# Mutations in a nanobody designed against RsfS

The target is the bacterial ribosomal silencing factor RsfS: MNSRKKALVMAQAAWEKKADNPLLLDVGSTSDVTDYFLVCSANSTRGVKTIVDNIEKTLDEAGEKVIGIEGYSEGNWVLIDSADVVAHVFYEPSRKFYDIESLWIDAPRVKTSFEDDIKKKPGALQEMQAAE

The starting binder is a nanobody of 122 residues: EVQLQASGGGFVQPGGSLRLSCAASGSTIRNYIMGWFRQAPGKEREFVSAIPSKLLRLSYYADSVKGRFTISRDNSKNTVYLQMNSLRAEDTATYYCAPVDPVIDIDGSQYWGQGTQVTVSS

Backbone model:
Amino acid sequence: MNSRKKALVMAQAAWEKKADNPLLLDVGSTSDVTDYFLVCSANSTRGVKTIVDNIEKTLDEAGEKVIGIEGYSEGNWVLIDSADVVAHVFYEPSRKFYDIESLWIDAPRVKTSFEDDIKKKPGALQEMQAAE
Amino acid sequence: EVQLQASGGGFVQPGGSLRLSCAASGSTIRNYIMGWFRQAPGKEREFVSAIPSKLLRLSYYADSVKGRFTISRDNSKNTVYLQMNSLRAEDTATYYCAPVDPVIDIDGSQYWGQGTQVTVSS
């Protein structure tokens, strides 16, 4: 599977387990270590582990390798190394505290299929109307 | 109770090198993602570098230090290092080490310690 498609599959797997604010970045031109970063979070350490488990399962079912996972037992910041795609799954306060995604503030963002579904939610419509 | 002490700072001329050490006591750090941070007077603390415990190729560097600083660790010594080359005046700060993935109720004094002063000046 090509790197961009794998990145989108991992992002979708995170979304299916209610990942907060999933962000997929194309870092191939600026990173020496990978082509895509996925950053997302959960409101509990159990939620983090659930997201990580689903990403790993989805990759296994697709025949893609996971080189390693780090930080899983604590569930505060979990790294999933799938070579050309690296996922960062945070417990939400840890994500805010370290703000590592700001290191790639200029990296192109990859649009996901579920971003349009966010806009259709009643809360999102209310926020748009309030901003007017 | 984990105690983290950064050391190895000092005065150095621009273009010089220093090697910082971060030794942990009271508990092991071998399973934690560890980071270096710095704070200049009147500025907010900023991220410098982080190193995973096993997936070492995923070490991170702030853009301002990439190519000049190298993070490493020796888990047998419960220690993390920061090799700083090609130092510049803007690298002048107090340097701290801490787990990058802290517990919710972190006492900053407990994890951050006193730090080590790096001064880059002619």
């Amino acid at each position: 599977m090509n790197s961009r498609k794998k990145a989108l599959v991992m992002a979708q797997a995170a979304w299916e387990k209610k990942a907060d604010n999933p962000l997929l970045l194309d870092v191939g031109s600026t990173s020496d270590v990978t082509d895509y970063f996925l950053v997302c979070s959960a409101n509990s350490t159990r939620g983090v582990k659930t997201i990580v488990d689903n990403i790993e399962k989805t990759l296994d079912e697709a025949g893609e390798k996971v080189i390693g996972i780090e930080g899983y037992s604590e569930g505060n910041w979990v790294l999933i190394d799938s070579a050309d795609v690296v996922a960062h799954v945070f417990y939400e306060p840890s994500r805010k505290f370290y703000d590592i995604e700001s290191l790639w503030i200029d990296a192109p963002r990859v649009k996901t299929s579920f971003e349009d579904d966010i806009k259709k939610k009643p809360g999102a419509l209310q926020e748009m109307q309030a901003a007017e | 109770e984990v105690q983290l002490q950064a050391s190895g700072g000092g005065f150095v001329q621009p273009g010089g090198s220093l090697r910082l050490s971060c030794a942990a006591s009271g508990s092991t750090i071998r399973n934690y993602i560890m980071g270096w941070f710095r704070q200049a007077p009147g500025k907010e603390r900023e991220f410098v570098s982080a190193i995973p415990s096993k997936l070492l190729r995923l070490s991170y560097y702030a853009d301002s230090v990439k190519g000049r600083f190298t993070i490493s660790r020796d888990n047998s010594k419960n220690t993390v290092y920061l090799q700083m080359n090609s130092l510049r005046a803007e690298d002048t700060a107090t340097y701290y080490c801490a787990p990058v993935d802290p517990v919710i109720d972190i006492d900053g004094s407990q994890y951050w310690g006193q730090g080590t002063q790096v001064t880059v000046s002619s």

The site spans target strand residues, including E70, W77, L79 and D81, nearby loops, and helical residues such as F97 and Y98. In the starting binder, CDR2 hydrogen-bonds to target E70 and pairs with target D81, CDR1 rests on target W77 and L79, and CDR3 and the framework reach the helical part. Numbering is sequential along each chain and follows no antibody scheme.

All structures and binding outcomes here are computed predictions, not experimental measurements. Each design is built on, and compared with, the best design so far.

## L55Y

The predicted consequence of L55Y is weakened binding. In CDR2, L55 lies against target G68, E70 and D81, and its backbone hydrogen-bonds to E70. With tyrosine, the binder cannot be placed reliably, so there are no new contacts to compare. A rigid ring may fit this spot poorly. Leucine stays.

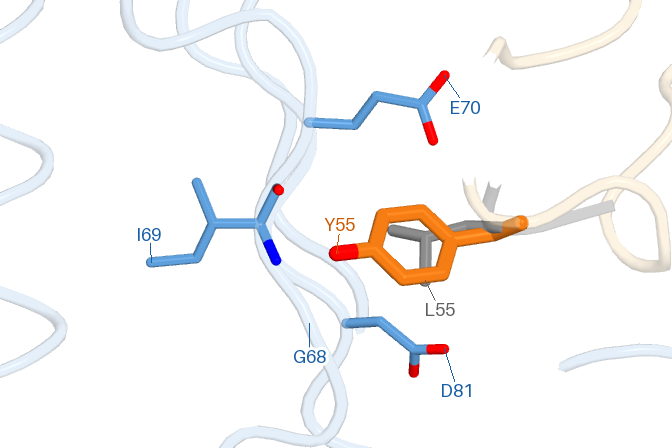
L55Y laid onto the earlier design's pose, near target G68, I69, E70 and D81, with the old side chain gray, the new one orange and target residues blue. Only one of the repeated predictions is pictured each time, with dashes for its possible hydrogen bonds; the text goes by what most predictions agree on, which may be fewer bonds.

## I33M

With I33M, predicted binding to the target gets better. This CDR1 position contacts target W77 and L79 both before and after the mutation. Methionine is unbranched and flexible, and may settle more closely against these hydrophobic side chains. In CDR3, D101 also gains a backbone hydrogen bond to target N76, and I104 reaches target F97. I33M is carried forward.

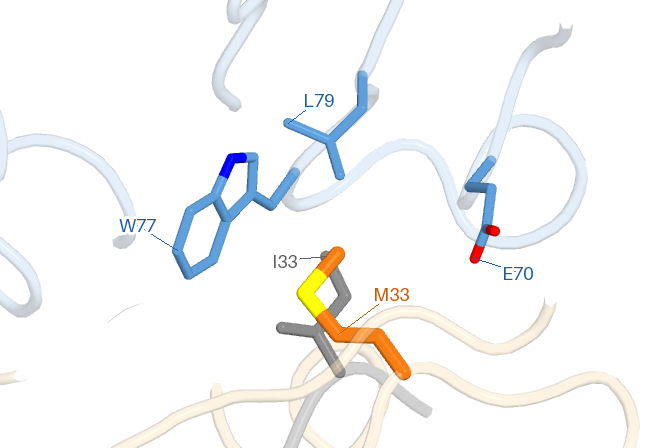
I33M with target E70, W77 and L79.

## I104L and D105G

For this binder, I104L with D105G is expected to hinder binding. In CDR3, I104 touches target S94 and F97, whereas leucine makes no lasting contact. Neither aspartate nor glycine at 105 engages the target. The lost packing or a looser loop could be responsible, and the two effects cannot be separated. Both mutations are dropped.

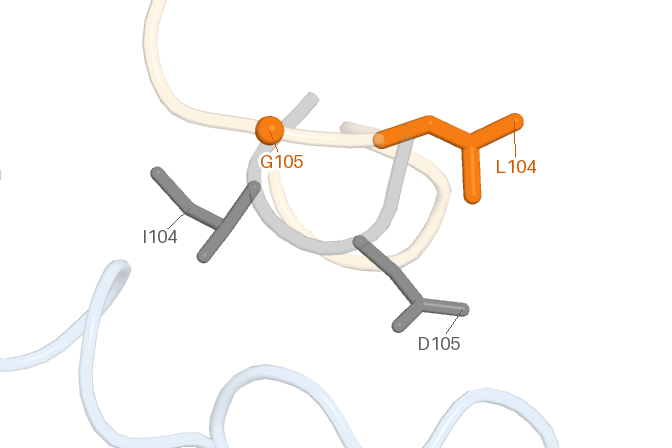
I104L and D105G, with the old binder laid onto the new pose and no target residue close enough to draw.

## M33Y

M33Y is predicted to be highly detrimental to binding. Methionine sits against target W77 and L79, while the tyrosine design has no dependable docked structure. The space probably accepts an aliphatic chain more readily than a broad ring with a polar tip. Methionine is retained.

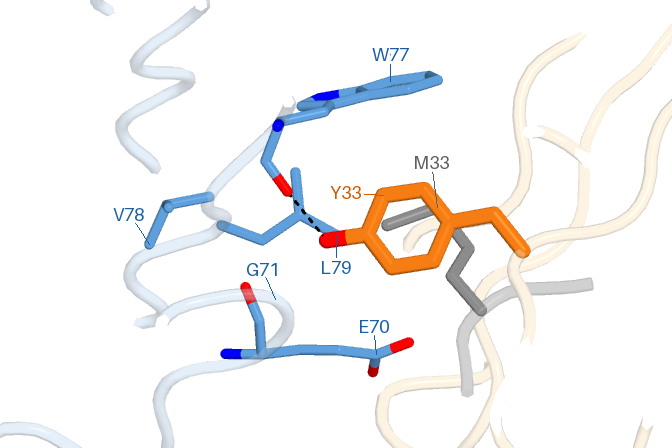
M33Y with target E70, G71, W77, V78 and L79.

## P52V and S53T

Together, P52V and S53T weaken predicted binding. In CDR2, P52 rests on target L79, and S53 hydrogen-bonds to target E70 through both backbone and side chain. Valine only grazes E70 and L79, and threonine touches E70 without either bond. Binder L55 also loses target D81. Adjacent branched residues may distort the loop, though neither is isolated here. The pair is discarded.

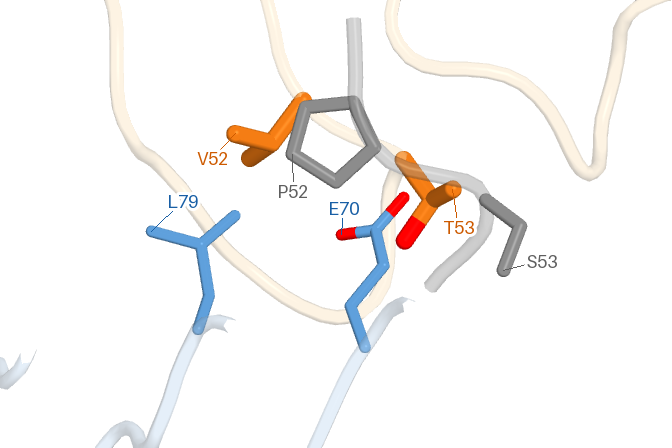
S53T and P52V with target E70 and L79.

## P52G

With P52G, predicted binding gets much worse. Glycine removes the ring that contacts target L79, and the complex becomes uncertain. Proline also restricts the backbone, so it may hold the following CDR2 residues in position for target E70. P52 remains.

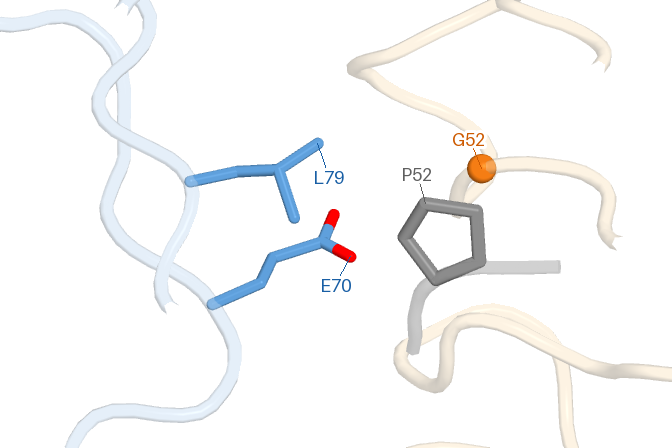
P52G with target E70 and L79.

## M33I and I104F

Combining M33I with I104F hinders binding in the model. The restored isoleucine at 33 keeps target W77 but loses L79. Phenylalanine at 104 has no stable contact, where isoleucine meets target S94 and F97. Other contacts shift: binder I106 picks up target F97, while binder F37 loses it. The reversal at 33 fits the earlier preference for methionine, but the contribution of F104 is unresolved. Neither mutation is kept.

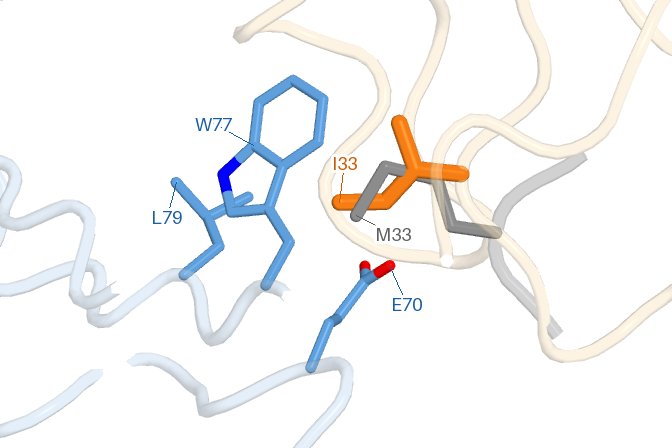
M33I with target E70, W77 and L79.

## V100L and D101E

Applied together, V100L and D101E are predicted to be detrimental to binding. In CDR3, leucine preserves the contacts of V100 with target W77 and Y98 but loses its backbone hydrogen bond to Y98. D101 touches target E74 and hydrogen-bonds with target N76 and W77, whereas glutamate merely brushes this region. Binder I104 also loses target F97. The longer side chains may push the loop out of register, and the pair is not adopted.

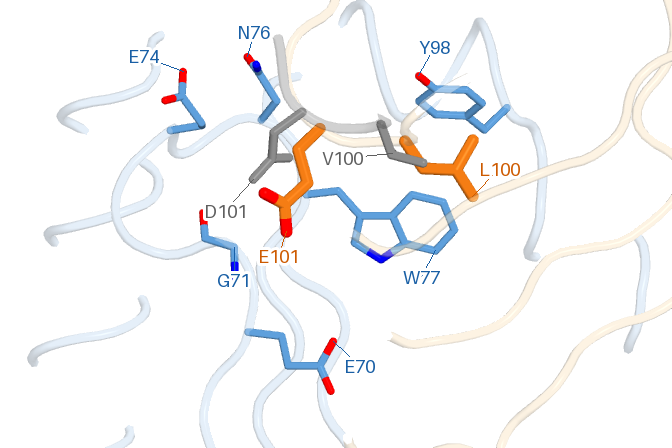
D101E and V100L with target E70, G71, E74, N76, W77 and Y98.

## P52Y

The predicted consequence of P52Y is greatly weakened binding. The compact proline against target L79 gives way to a large aromatic, and no trustworthy pose emerges. Since glycine also fares badly, bulk alone is an unlikely explanation. Every replacement tried here removes proline's backbone constraint. Proline stays.

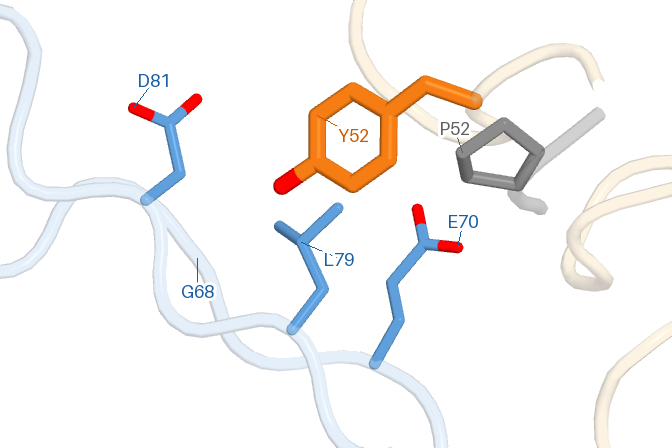
P52Y with target G68, E70, L79 and D81.

## L55Q and I104F

When L55Q is paired with I104F, predicted binding gets better. Glutamine only skims target I67, E70 and D81, without leucine's backbone bond to E70, although a polar side chain plausibly suits these acidic surroundings. F104 keeps target S94 and F97 and adds N76 and Y98, a reasonable setting for an aromatic ring. Framework residues Y60 and K66 gain target L79 and L103, respectively.

F104 makes no such contacts alongside M33I, so its placement appears to depend on context. Neither mutation can be credited alone, and both are carried forward.

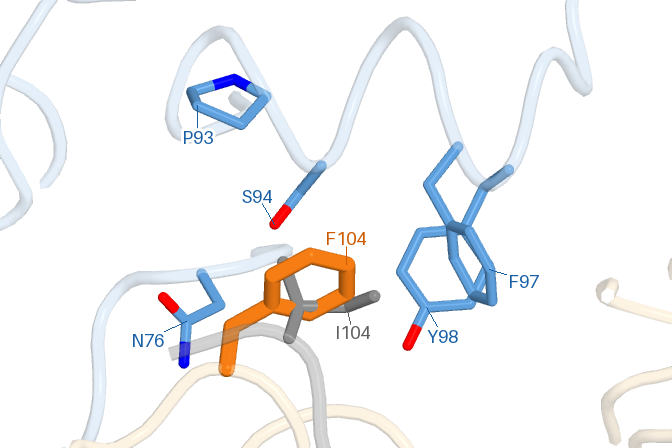
I104F with target N76, P93, S94, F97 and Y98.

## S53P

For this binder, S53P is expected to hinder binding severely. Serine hydrogen-bonds to target E70 through its side chain and backbone, while the proline design cannot be docked with confidence. Proline has no backbone NH to offer a carboxylate and may also bend CDR2 unfavorably. The mutation is dropped.

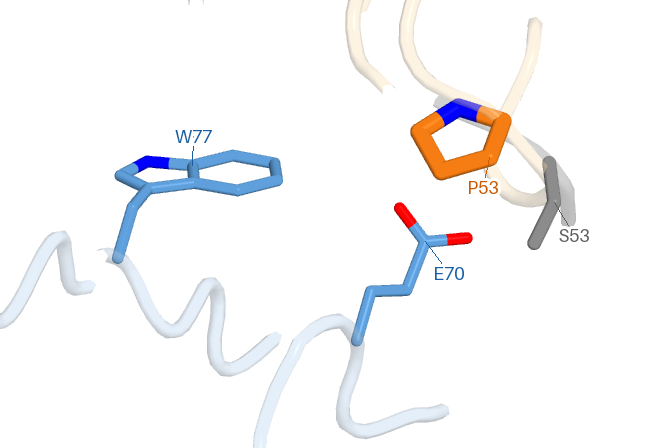
S53P with target E70 and W77.

## D105L

D105L is predicted to be strongly detrimental to binding. In the best design so far, D105 lies near the like charge of target E74. Leucine removes that pairing and touches target F97, which looks attractive locally. However, binder V100 loses its backbone bond to target Y98, and binder D101 loses its contact with target G71 and its bond to the E74 backbone. The aspartate may help shape CDR3, and it is retained.

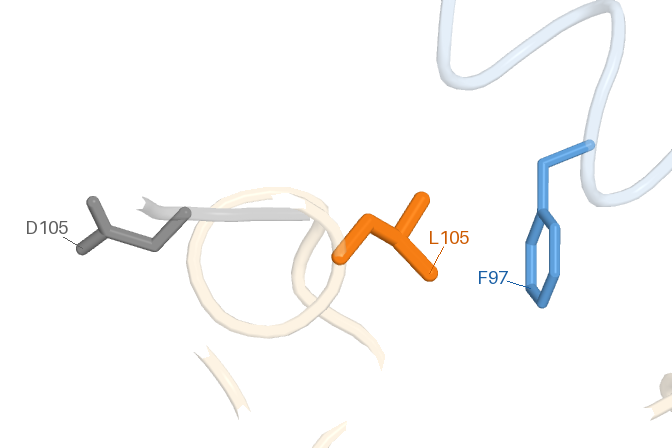
D105L with target F97, the old binder laid onto the new pose.

## R57W

The predicted consequence of R57W is roughly preserved binding. In CDR2, arginine touches target V33 and forms a salt bridge with target D81. Tryptophan keeps only the V33 contact, while binder K66 gains a hydrogen bond to the backbone of target L103. The salt bridge therefore seems dispensable, or its loss is offset. With no clear gain, R57 stays.

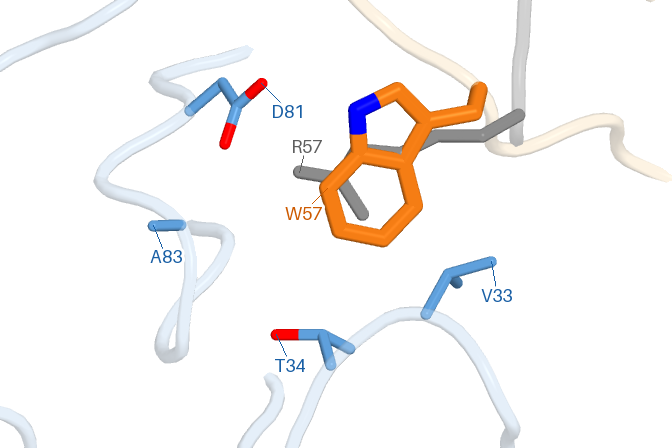
R57W with target V33, T34, D81 and A83.

## S53G

With S53G, predicted binding gets better. Glycine gives up the side-chain hydrogen bond to target E70 but keeps the backbone one. Its neighbors engage more fully: P52 gains target L79, K54 leans on E70, and Q55 adds a backbone bond to E70. These gains come with weaker engagement in CDR3, where D101 loses bonds to the backbone of target E74 and N76, and F104 loses target F97.

Glycine probably lets CDR2 wrap its backbone around the carboxylate, which would also fit the poorer showing of the threonine and proline designs. S53G is carried forward.

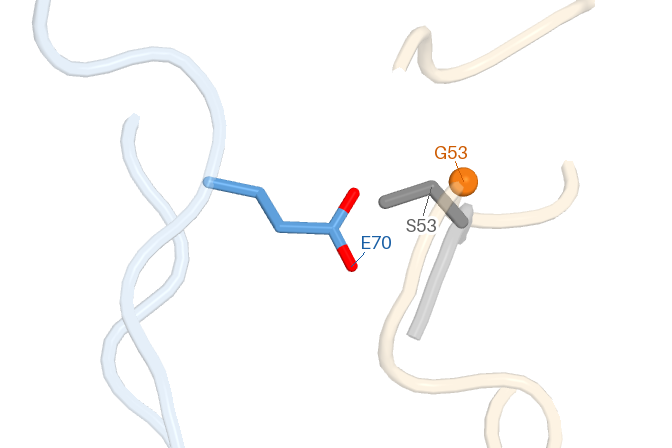
S53G with target E70.

## N31S

For this binder, N31S is about neutral for predicted binding. Neither asparagine nor serine at this CDR1 position makes a persistent target contact. A few contacts return elsewhere, including binder M33 with target L79 and binder F104 with target F97, without a clear benefit. N31 remains.

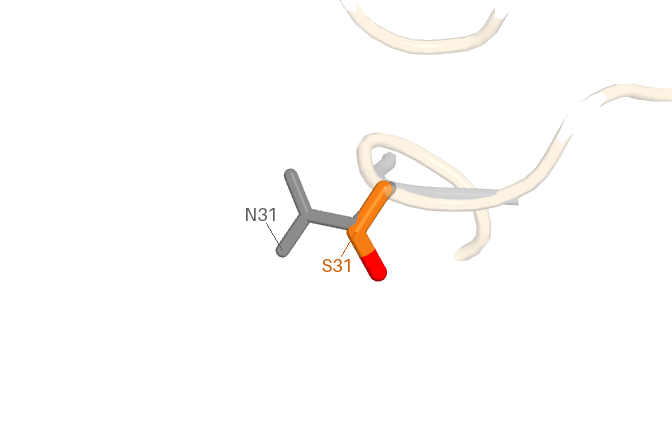
N31S, with no target residue close enough to draw.

## Q55H and D101I

Applied together, Q55H and D101I are predicted to be highly detrimental to binding. Histidine contacts target I67, G68, E70 and D81 and hydrogen-bonds to D81, but lacks glutamine's backbone bond to E70 and its L79 contact. Isoleucine trades aspartate's contacts with target E74 and N76 for a backbone bond to target Y98. Binder K54 also stops leaning on E70. Either loop's disturbance could account for the decline, and both mutations are discarded.

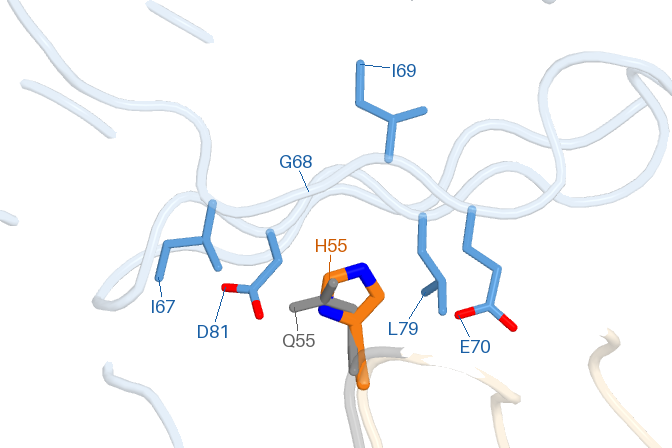
Q55H with target I67, G68, I69, E70, L79 and D81.

## K54Y

The predicted consequence of K54Y is weakened binding. Tyrosine retains lysine's backbone bond and side-chain contact with target E70, and adds target G68. However, binder Q55 loses its packing against target E70 and L79, and binder L58 loses L79. The ring may displace its CDR2 neighbors, and it removes a positive charge beside an acidic residue. Lysine is retained.

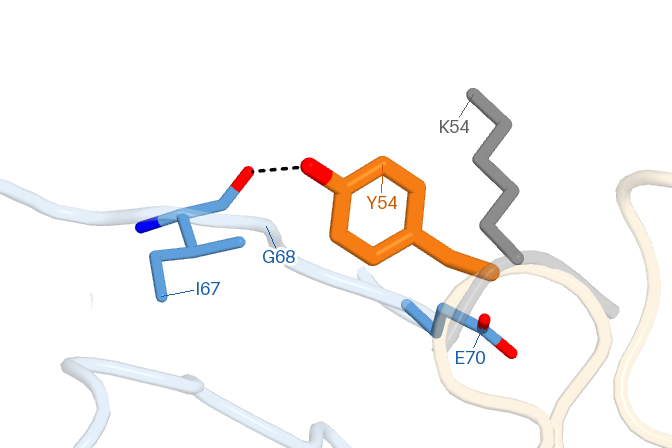
K54Y with target I67, G68 and E70.

## N31S and Q55R

With N31S and Q55R, predicted binding stays about where it was. Position 31 still makes no lasting contact. Arginine at 55 leaves target E70 and L79, forms a salt bridge with target D81, and hydrogen-bonds to the backbone of target V33 and A83. Binder R57 loses D81 and A83 and pairs with target D32 instead. The new arginine thus appears largely to take over an existing role. Neither mutation is kept.

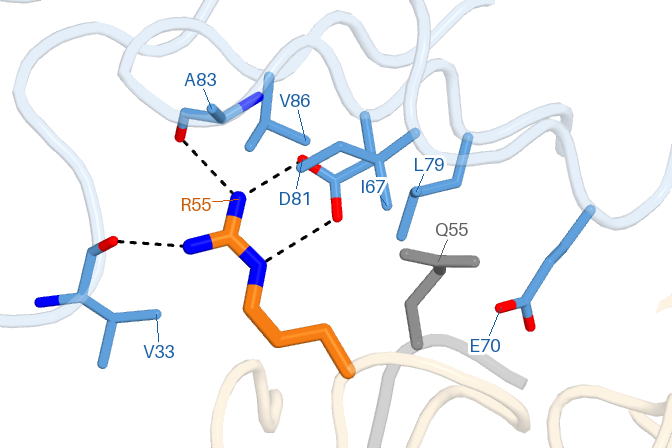
Q55R with target V33, I67, E70, L79, D81, A83 and V86.

## The resulting design

The best design overall carries I33M, S53G, L55Q and I104F. Its predicted binding is far better than that of the starting nanobody, and its interface is modelled with confidence.

Its sequence is: EVQLQASGGGFVQPGGSLRLSCAASGSTIRNYMMGWFRQAPGKEREFVSAIPGKQLRLSYYADSVKGRFTISRDNSKNTVYLQMNSLRAEDTATYYCAPVDPVFDIDGSQYWGQGTQVTVSS

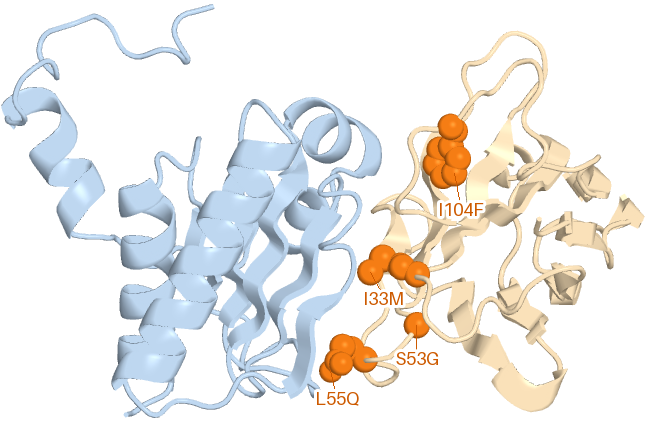
The whole final complex, with the target pale blue, the binder pale orange and side chains that differ from the start as orange spheres.

## What the predictions favor against RsfS

The predictions favor a CDR2 that presents its backbone to target E70. Binder G53, K54 and Q55 all bond this way, with P52 resting on target L79 and probably setting the loop's shape. Proline is preferred at 52, glycine at 53 and lysine over tyrosine at 54. Flexible polar residues, glutamine or arginine, are accommodated at 55. Binder R57 pairs with target D81, although tryptophan does about as well in an earlier design.

The hydrophobic surface around target W77 and L79 favors methionine at binder position 33, supported by binder A50, L58 and Y60. Framework F37 and F47 cover target F97 and Y98. These supporting residues are not varied, so the evidence for them is their contacts alone.

In CDR3, the predictions favor keeping V100 against target W77 and Y98, D101 beside target E74 and N76, and aspartate at 105. The evidence for 100 and 101 comes from paired mutations. F104 also arrives in a pair, and its contacts vary between designs.

The mutations to avoid are tyrosine at binder positions 33, 52, 54 or 55, glycine at 52, proline at 53 and leucine at 105. Across these designs, a new side-chain contact tends to bring no predicted gain when it costs the backbone hydrogen bonds to target E70 or Y98.